Designing a minibinder against archaeal CheY

The binder covers a surface of the archaeal chemotaxis protein CheY formed by a helix near the N-terminus and the loops beside it, where nonpolar side chains lie among acidic ones. All structures and outcomes here are computed, so every verdict on binding is a prediction from a modeled interface, not a measurement.

Target sequence: MTSVIVVDDDRDTVEVFCEYLSIKDIQVLGRGYDGKSAVELYKEHKPDIVLLDVMMPDFDGFYGLEQIRKFDPNAKIIMVTADLTSDTEKKLVDLRASAMIYKPYEIDSVIETIEKVSKENVVLSTPSSN

Starting binder, 90 residues: GESPEERAEREREYRELFPDFLAEILKVKSRGRKSSEKKEAIQRFIDRKGISKKTLVEMLRDHLAEIQKESNKALRRLLEIVEEMEREEQ

Computed backbone of the complex, before any changes:
Amino acid sequence: MTSVIVVDDDRDTVEVFCEYLSIKDIQVLGRGYDGKSAVELYKEHKPDIVLLDVMMPDFDGFYGLEQIRKFDPNAKIIMVTADLTSDTEKKLVDLRASAMIYKPYEIDSVIETIEKVSKENVVLSTPSSN
Amino acid sequence: GESPEERAEREREYRELFPDFLAEILKVKSRGRKSSEKKEAIQRFIDRKGISKKTLVEMLRDHLAEIQKESNKALRRLLEIVEEMEREEQ
Repeated sequence: MTSVIVVDDDRDTVEVFCEYLSIKDIQVLGRGYDGKSAVELYKEHKPDIVLLDVMMPDFDGFYGLEQIRKFDPNAKIIMVTADLTSDTEKKLVDLRASAMIYKPYEIDSVIETIEKVSKENVVLSTPSSN
Repeated sequence: GESPEERAEREREYRELFPDFLAEILKVKSRGRKSSEKKEAIQRFIDRKGISKKTLVEMLRDHLAEIQKESNKALRRLLEIVEEMEREEQ
């Protein structure tokens, strides 16, 4: 059973998303609401995957990604964003995110991404890679 | 007053509906006046599945009773919204 932590500042989204993941037999080990709590939860639970929203006040997803990656270079971190800009994508690539999911969720794609990342050592790359 | 067979069929239907409902809610970008955007998502789901608001209320109540967790405040809020939508039809 794949284990995850879910981090998003929108508490309603976290509750609904975690319920969906549980129905799909994904074990939710923790729920966080900013990038600082993402780091704390990662250290506490050592989940198979981190699901981490990009845009959060104060300690955002970039902070959480960077700090978790410093702590565990092999961490599997799926970033979630509503922002399709190339600047956001490039920064996630530079920080070695494992994958990226866009909001609003296409939920079958989310489960597929979780399964792929859990089974492989993948790192996000862009087609332009330059 | 449901027969055992009728209850089993309803539970199967709800088991299939519930994840689809959550998937529809997750399509909502939660900013600003969240209630109106959630109402639109709920209405799209109801129309697509061809079910009643009463059925959706029953499904949510059954699920909330099963989990017995206060941490599911989002689902309780969704239940309240659907209940409001049901009352407004009258």

Each candidate is made from the current lead, initially the starting binder, and replaces it only if predicted to bind better. Residues belong to the binder unless marked as the target's.

Problem: Is Leu26Ala + Leu78Ile predicted to leave binding intact?

Solution: No, it impairs it severely. Leu26, in helix 1, rests against target Val16, Phe17 and Tyr105, while Leu78, in helix 4, only grazes target Val16. The candidate cannot be placed reliably on the target. Alanine probably leaves a nonpolar patch unfilled, though the paired substitutions cannot be separated.

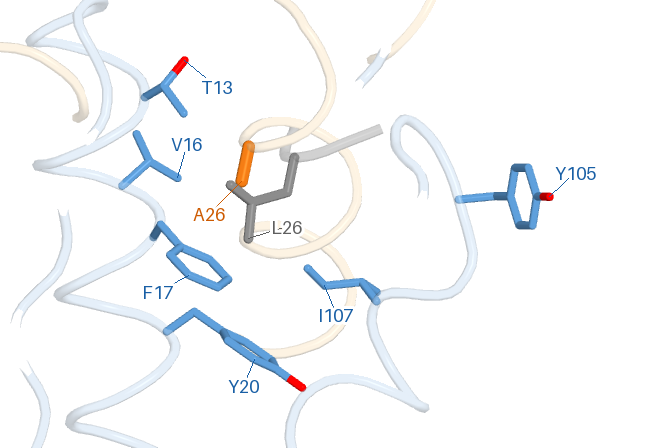
Leu26Ala near target Val16, Phe17 and Tyr105, with the old side chain gray, the new one orange and target residues blue. The close-ups each come from a single predicted structure, whose polar contacts are dashed; only those that persist from model to model count as bonds in the text.

Problem: Is Leu26Glu a predicted gain or loss for binding?

Solution: Seemingly a large loss. Leucine's contacts with target Val16, Phe17 and Tyr105 give way to an uncertain binding mode. This substitution stands alone, and the likely cause is the cost of burying a carboxylate among nonpolar groups.

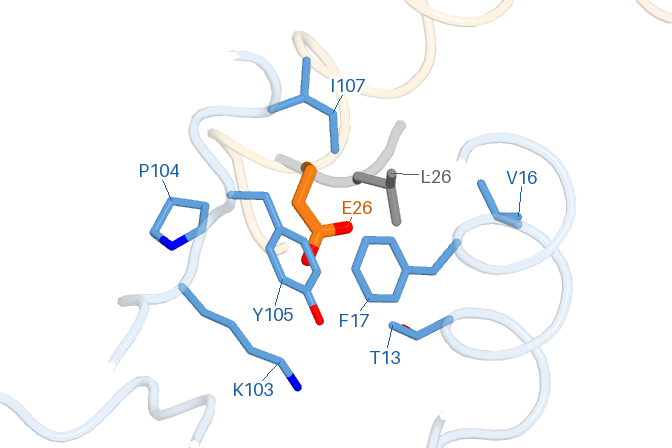
Leu26Glu laid onto the earlier design's pose, near target Val16, Phe17 and Tyr105.

Problem: What is the call on Lys73Arg + Leu78Ala: keep, cut or indifferent?

Solution: Cut; predicted binding worsens. Lys73, in helix 4, makes a backbone hydrogen bond with target Glu15, and the candidate has no dependable pose. Arginine keeps the charge and Leu78 hardly reaches the target, so contacts explain little. Alanine might weaken the binder's own packing.

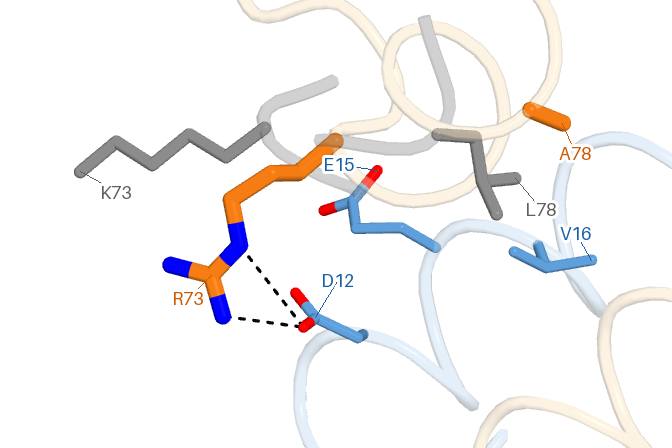
Lys73Arg + Leu78Ala near target Asp12, Glu15 and Val16.

Problem: Is predicted binding gained or reduced with Leu26Val + Lys38Tyr?

Solution: Reduced. Valine is shorter than leucine, and tyrosine cannot reproduce the salt bridge from Lys38, in helix 2, to target Asp12. Either could contribute, and the modeled complex is too uncertain to show new contacts.

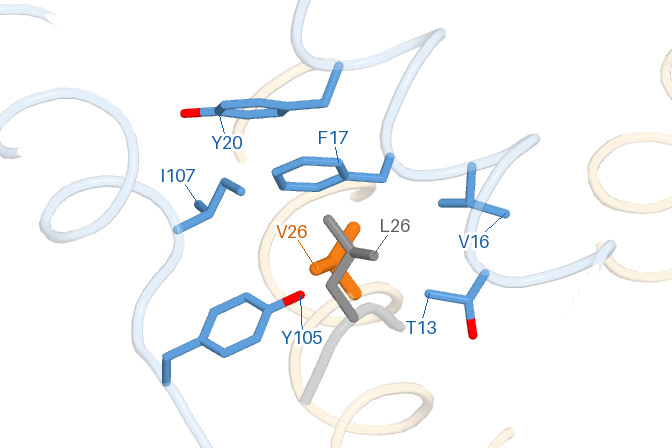
Leu26Val near target Val16, Phe17 and Tyr105.

Problem: Does Arg31His show enhanced predicted affinity over the current lead?

Solution: No, comparable. Arg31, in helix 1, only brushes target Asp10 and Met55, and histidine still brushes Asp10. Pro19 loses contact with target Ile23. The arginine seems to contribute little.

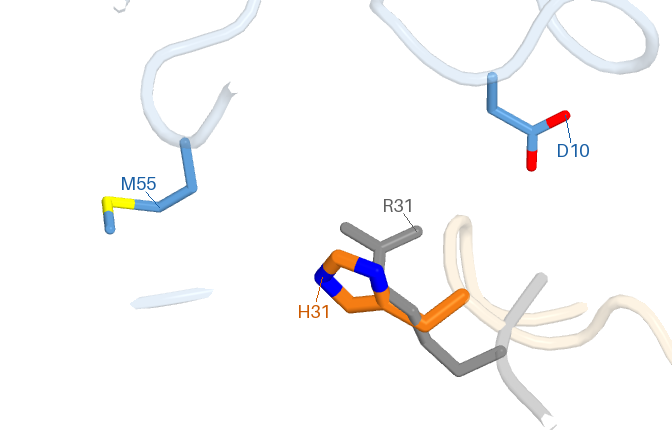
Arg31His near target Asp10 and Met55.

Problem: Does Ala74Lys leave modeled binding intact?

Solution: No, it impairs it greatly. Ala74, in helix 4, sits against target Asp12 and Glu15, with a backbone hydrogen bond to the latter. Lysine might seem suited to these acids, yet no trustworthy pose emerges. Its charged tip may be poorly accommodated so close to the target helix.

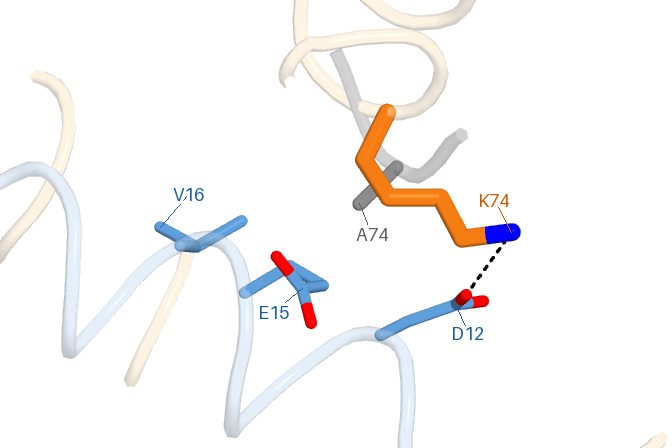
Ala74Lys near target Asp12, Glu15 and Val16.

Problem: Is Arg77His a gain or a loss for predicted binding?

Solution: Seemingly neither; a wash. Arg77, in helix 4, forms a salt bridge with target Asp12, whereas histidine makes no lasting contact. Meanwhile His63 gains contact with target Ile23. The bridge appears dispensable, perhaps because water competes for exposed charges.

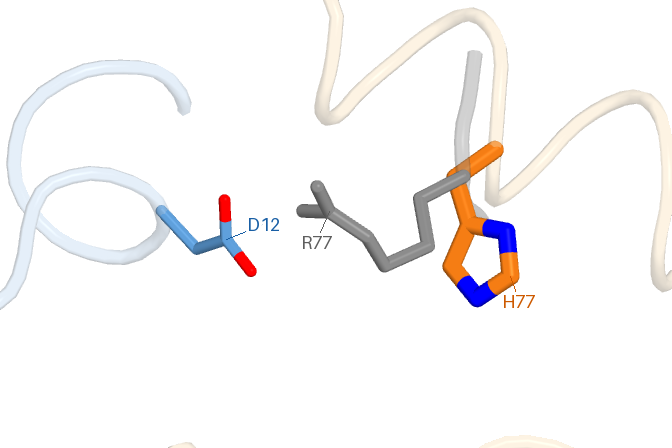
Arg77His near target Asp12.

Problem: Keep, cut or indifferent for Ser30Tyr?

Solution: Indifferent; predicted binding is flat. Ser30, in helix 1, skims target Asp10, while the larger tyrosine lies against target Thr13. Covering this small polar residue apparently adds little, and the starting binder remains the current lead.

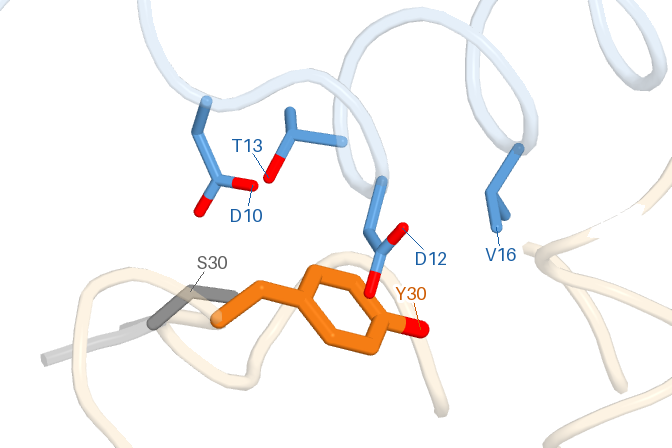
Ser30Tyr near target Asp10 and Thr13.

Problem: Is modeled binding gained or reduced with Arg31Gln + Ser71Asp?

Solution: Gained, and both substitutions carry forward. Gln31 keeps a slight touch on target Asp10 but leaves target Met55. In helix 4, Ser71 grazes target Glu15 and Arg31, and Asp71 grazes only Glu15. These faint contacts do not explain the gain, and neither substitution can claim it alone.

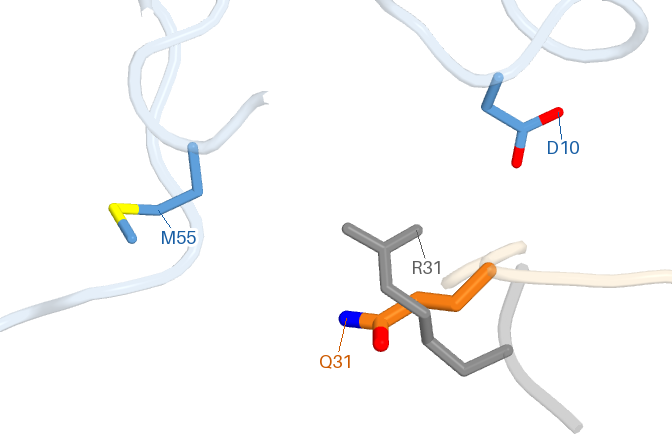
Arg31Gln near target Asp10 and Met55.

Problem: Does Ala74Phe show enhanced predicted affinity over the current lead?

Solution: Yes, enhanced, and it becomes the current lead. Phenylalanine retains the contact with target Asp12 and the backbone hydrogen bond to target Glu15, while its packing shifts from Glu15 to Val16. Covering that valine with an uncharged ring plausibly explains why this large side chain fares better than lysine. Elsewhere, Lys27 gains a salt bridge to target Glu106, Lys38 loses its bridge to target Asp12, and Leu26 leaves target Tyr105.

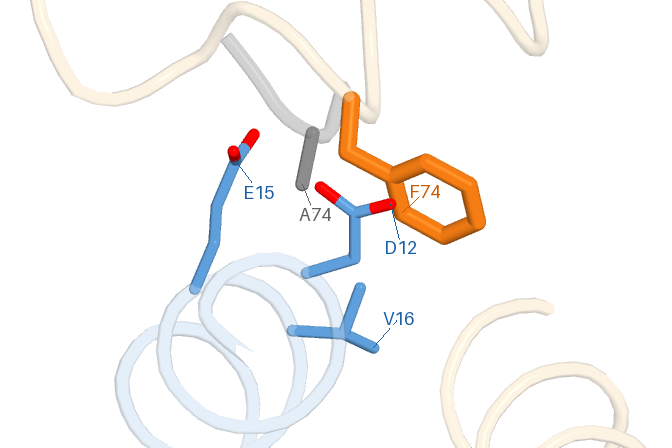
Ala74Phe near target Asp12, Glu15 and Val16.

Problem: Is Arg15Lys + Leu75Phe expected to leave binding intact?

Solution: No, it impairs it. Neither side chain at position 15, in helix 1, holds onto the target. In helix 4, position 75 trades a backbone hydrogen bond with target Glu15 for packing against Glu15 and Val16, and Phe74 loses its own bond to Glu15. A second ring may displace this segment, though Arg15Lys could contribute.

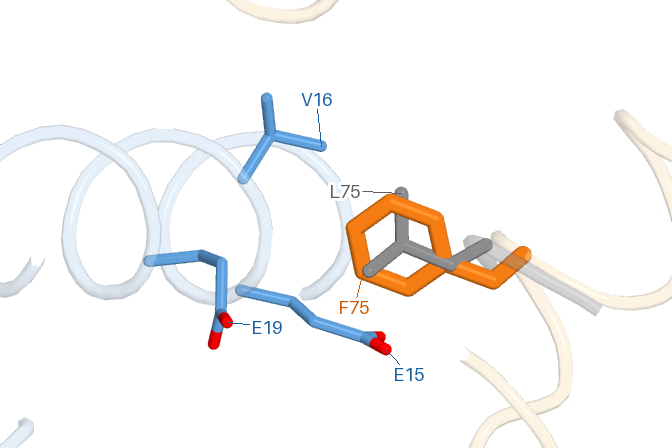
Leu75Phe near target Glu15, Val16 and Glu19.

Problem: Is Lys27His a predicted gain or loss?

Solution: Seemingly a gain, and it carries forward. In helix 1, Lys27's packing and salt bridge with target Glu106 give way to a histidine hydrogen bond to the backbone of target Tyr105. A compact side chain bonded to the main chain may fix this loop more precisely than a flexible lysine. Lys29, Ile67 and Asp71 also gain contact with target Asp12, Glu19 and Arg31 respectively, while His63 loses its hydrogen bond to target Glu19.

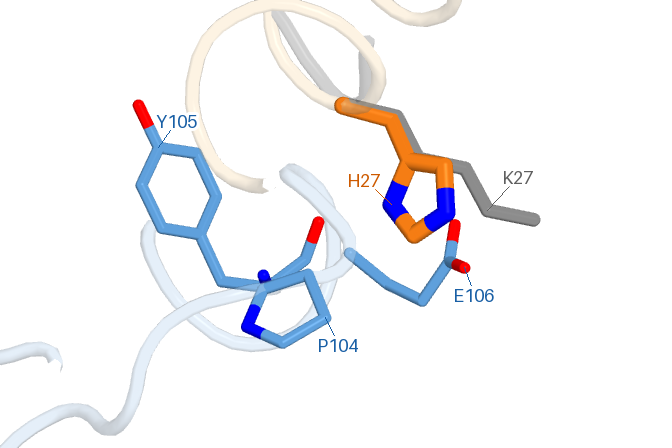
Lys27His near target Pro104, Tyr105 and Glu106.

Problem: What is the call on Gln31Leu + Leu75Pro: keep, cut or indifferent?

Solution: Cut; predicted binding worsens sharply. Gln31 now rests on target Pro104, as does its replacement. Pro75 loses hold of the target, and Lys73 also loses its backbone hydrogen bond to target Glu15. Proline lacks an amide hydrogen and can distort helices, making it the likelier, though unproven, cause.

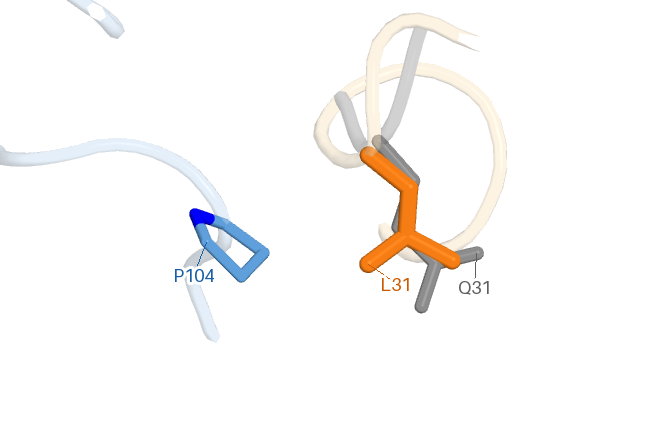
Gln31Leu near target Pro104.

Problem: Is predicted binding gained or reduced with Lys29Tyr + Leu75Phe?

Solution: Greatly reduced. In helix 1, Tyr29 keeps lysine's packing against target Asp12 and Thr13 but forfeits its salt bridge to target Asp10, although Arg33 picks one up. Phe75 swaps the backbone hydrogen bond with target Glu15 for contact with target Glu19, and Leu22 slips off target Val16. Both candidates containing Phe75 fare worse, which casts suspicion on it without isolating it.

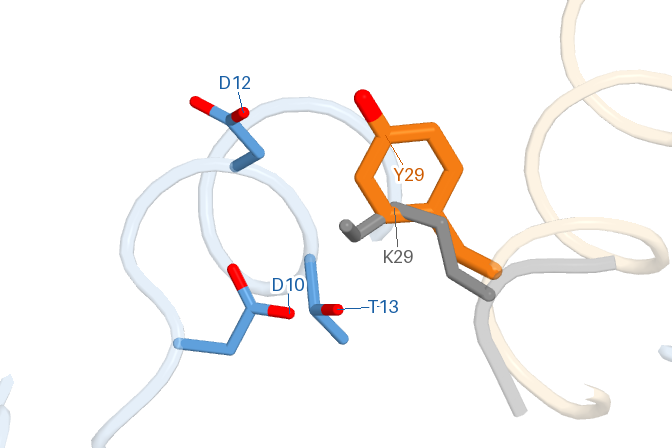
Lys29Tyr near target Asp10, Asp12 and Thr13.

Problem: Does Leu26Met + Phe74Ile show enhanced predicted affinity over the current lead?

Solution: No, much diminished. Met26 keeps target Val16 and Phe17 but exchanges Tyr20 and Ile107 for Tyr105. Ile74 still touches target Asp12 and Val16, yet only packs against Glu15, without the backbone hydrogen bond. Asp71 also loses a salt bridge to target Arg31. Both substitutions are nonpolar, suggesting that shape matters at one or both sites.

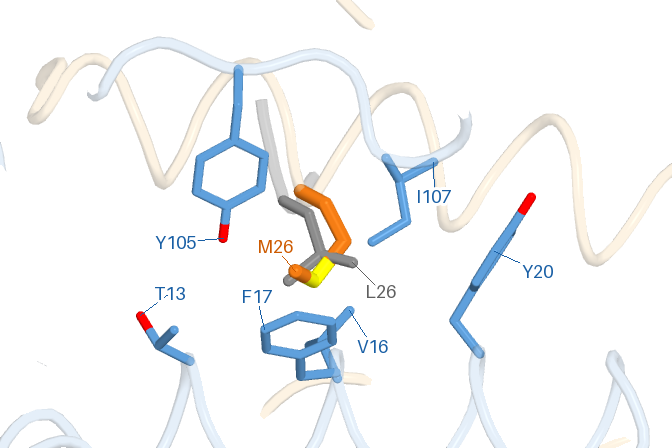
Leu26Met near target Val16, Phe17, Tyr20, Tyr105 and Ile107.

Problem: Does His63Tyr leave predicted binding intact?

Solution: No, it impairs it badly. His63, in helix 3, has no persistent target contact in the current lead, whereas tyrosine lies against target Glu19 and hydrogen bonds to it. However, Phe18 and Ile67 lose contact with that glutamate, and Lys29 stops packing against target Asp12. The new ring may displace more useful interactions.

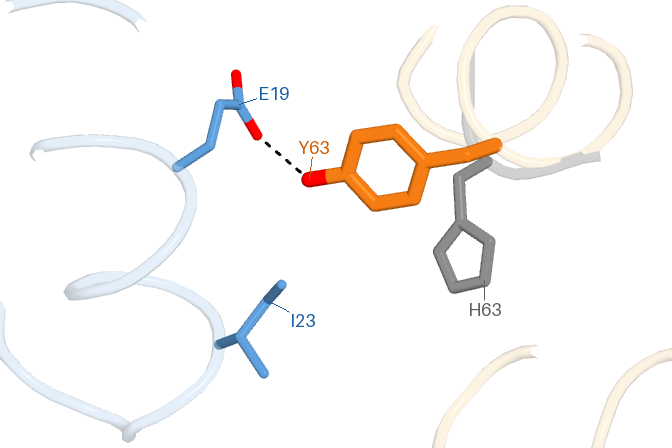
His63Tyr near target Glu19 and Ile23.

The best design carries Lys27His + Arg31Gln + Ser71Asp + Ala74Phe. It has a confidently modeled interface and is predicted to bind far better than the starting binder.

Final sequence: GESPEERAEREREYRELFPDFLAEILHVKSQGRKSSEKKEAIQRFIDRKGISKKTLVEMLRDHLAEIQKEDNKFLRRLLEIVEEMEREEQ

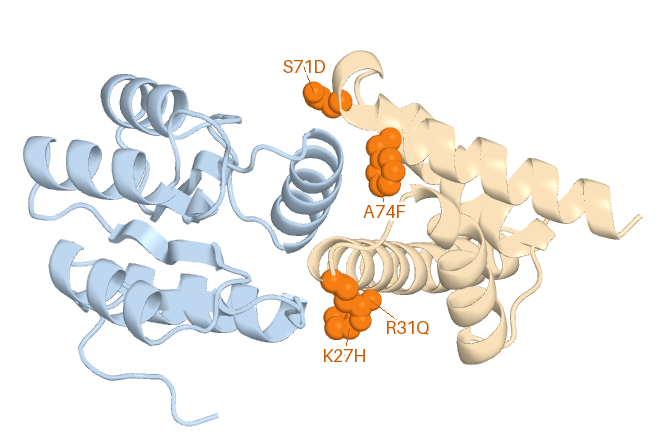
The final complex, with the target pale blue, the binder pale orange and side chains that differ from the start as orange spheres.

The predictions favor a nonpolar face on helix 1, where Phe18, Pro19, Leu22, Ile25 and Leu26 cover target Val16, Phe17, Tyr20, Ile23 and Ile107. Position 26 does best with leucine: glutamate is damaging alone, and other replacements fare poorly in pairs. Position 74 favors an aromatic ring reaching target Val16, with backbone hydrogen bonds from positions 73 to 75 to target Glu15 preserved.

Around this core, the predictions favor histidine at 27, bonded to the backbone of target Tyr105, and the pairing of Gln31 and Asp71, which end up against target Pro104 and Arg31. Lys29 supplies a positive charge beside target Asp10, while positions 30 and 77 tolerate the changes tried. The predictions argue against glutamate at 26, lysine at 74, tyrosine at 63 and, less certainly, proline or phenylalanine at 75.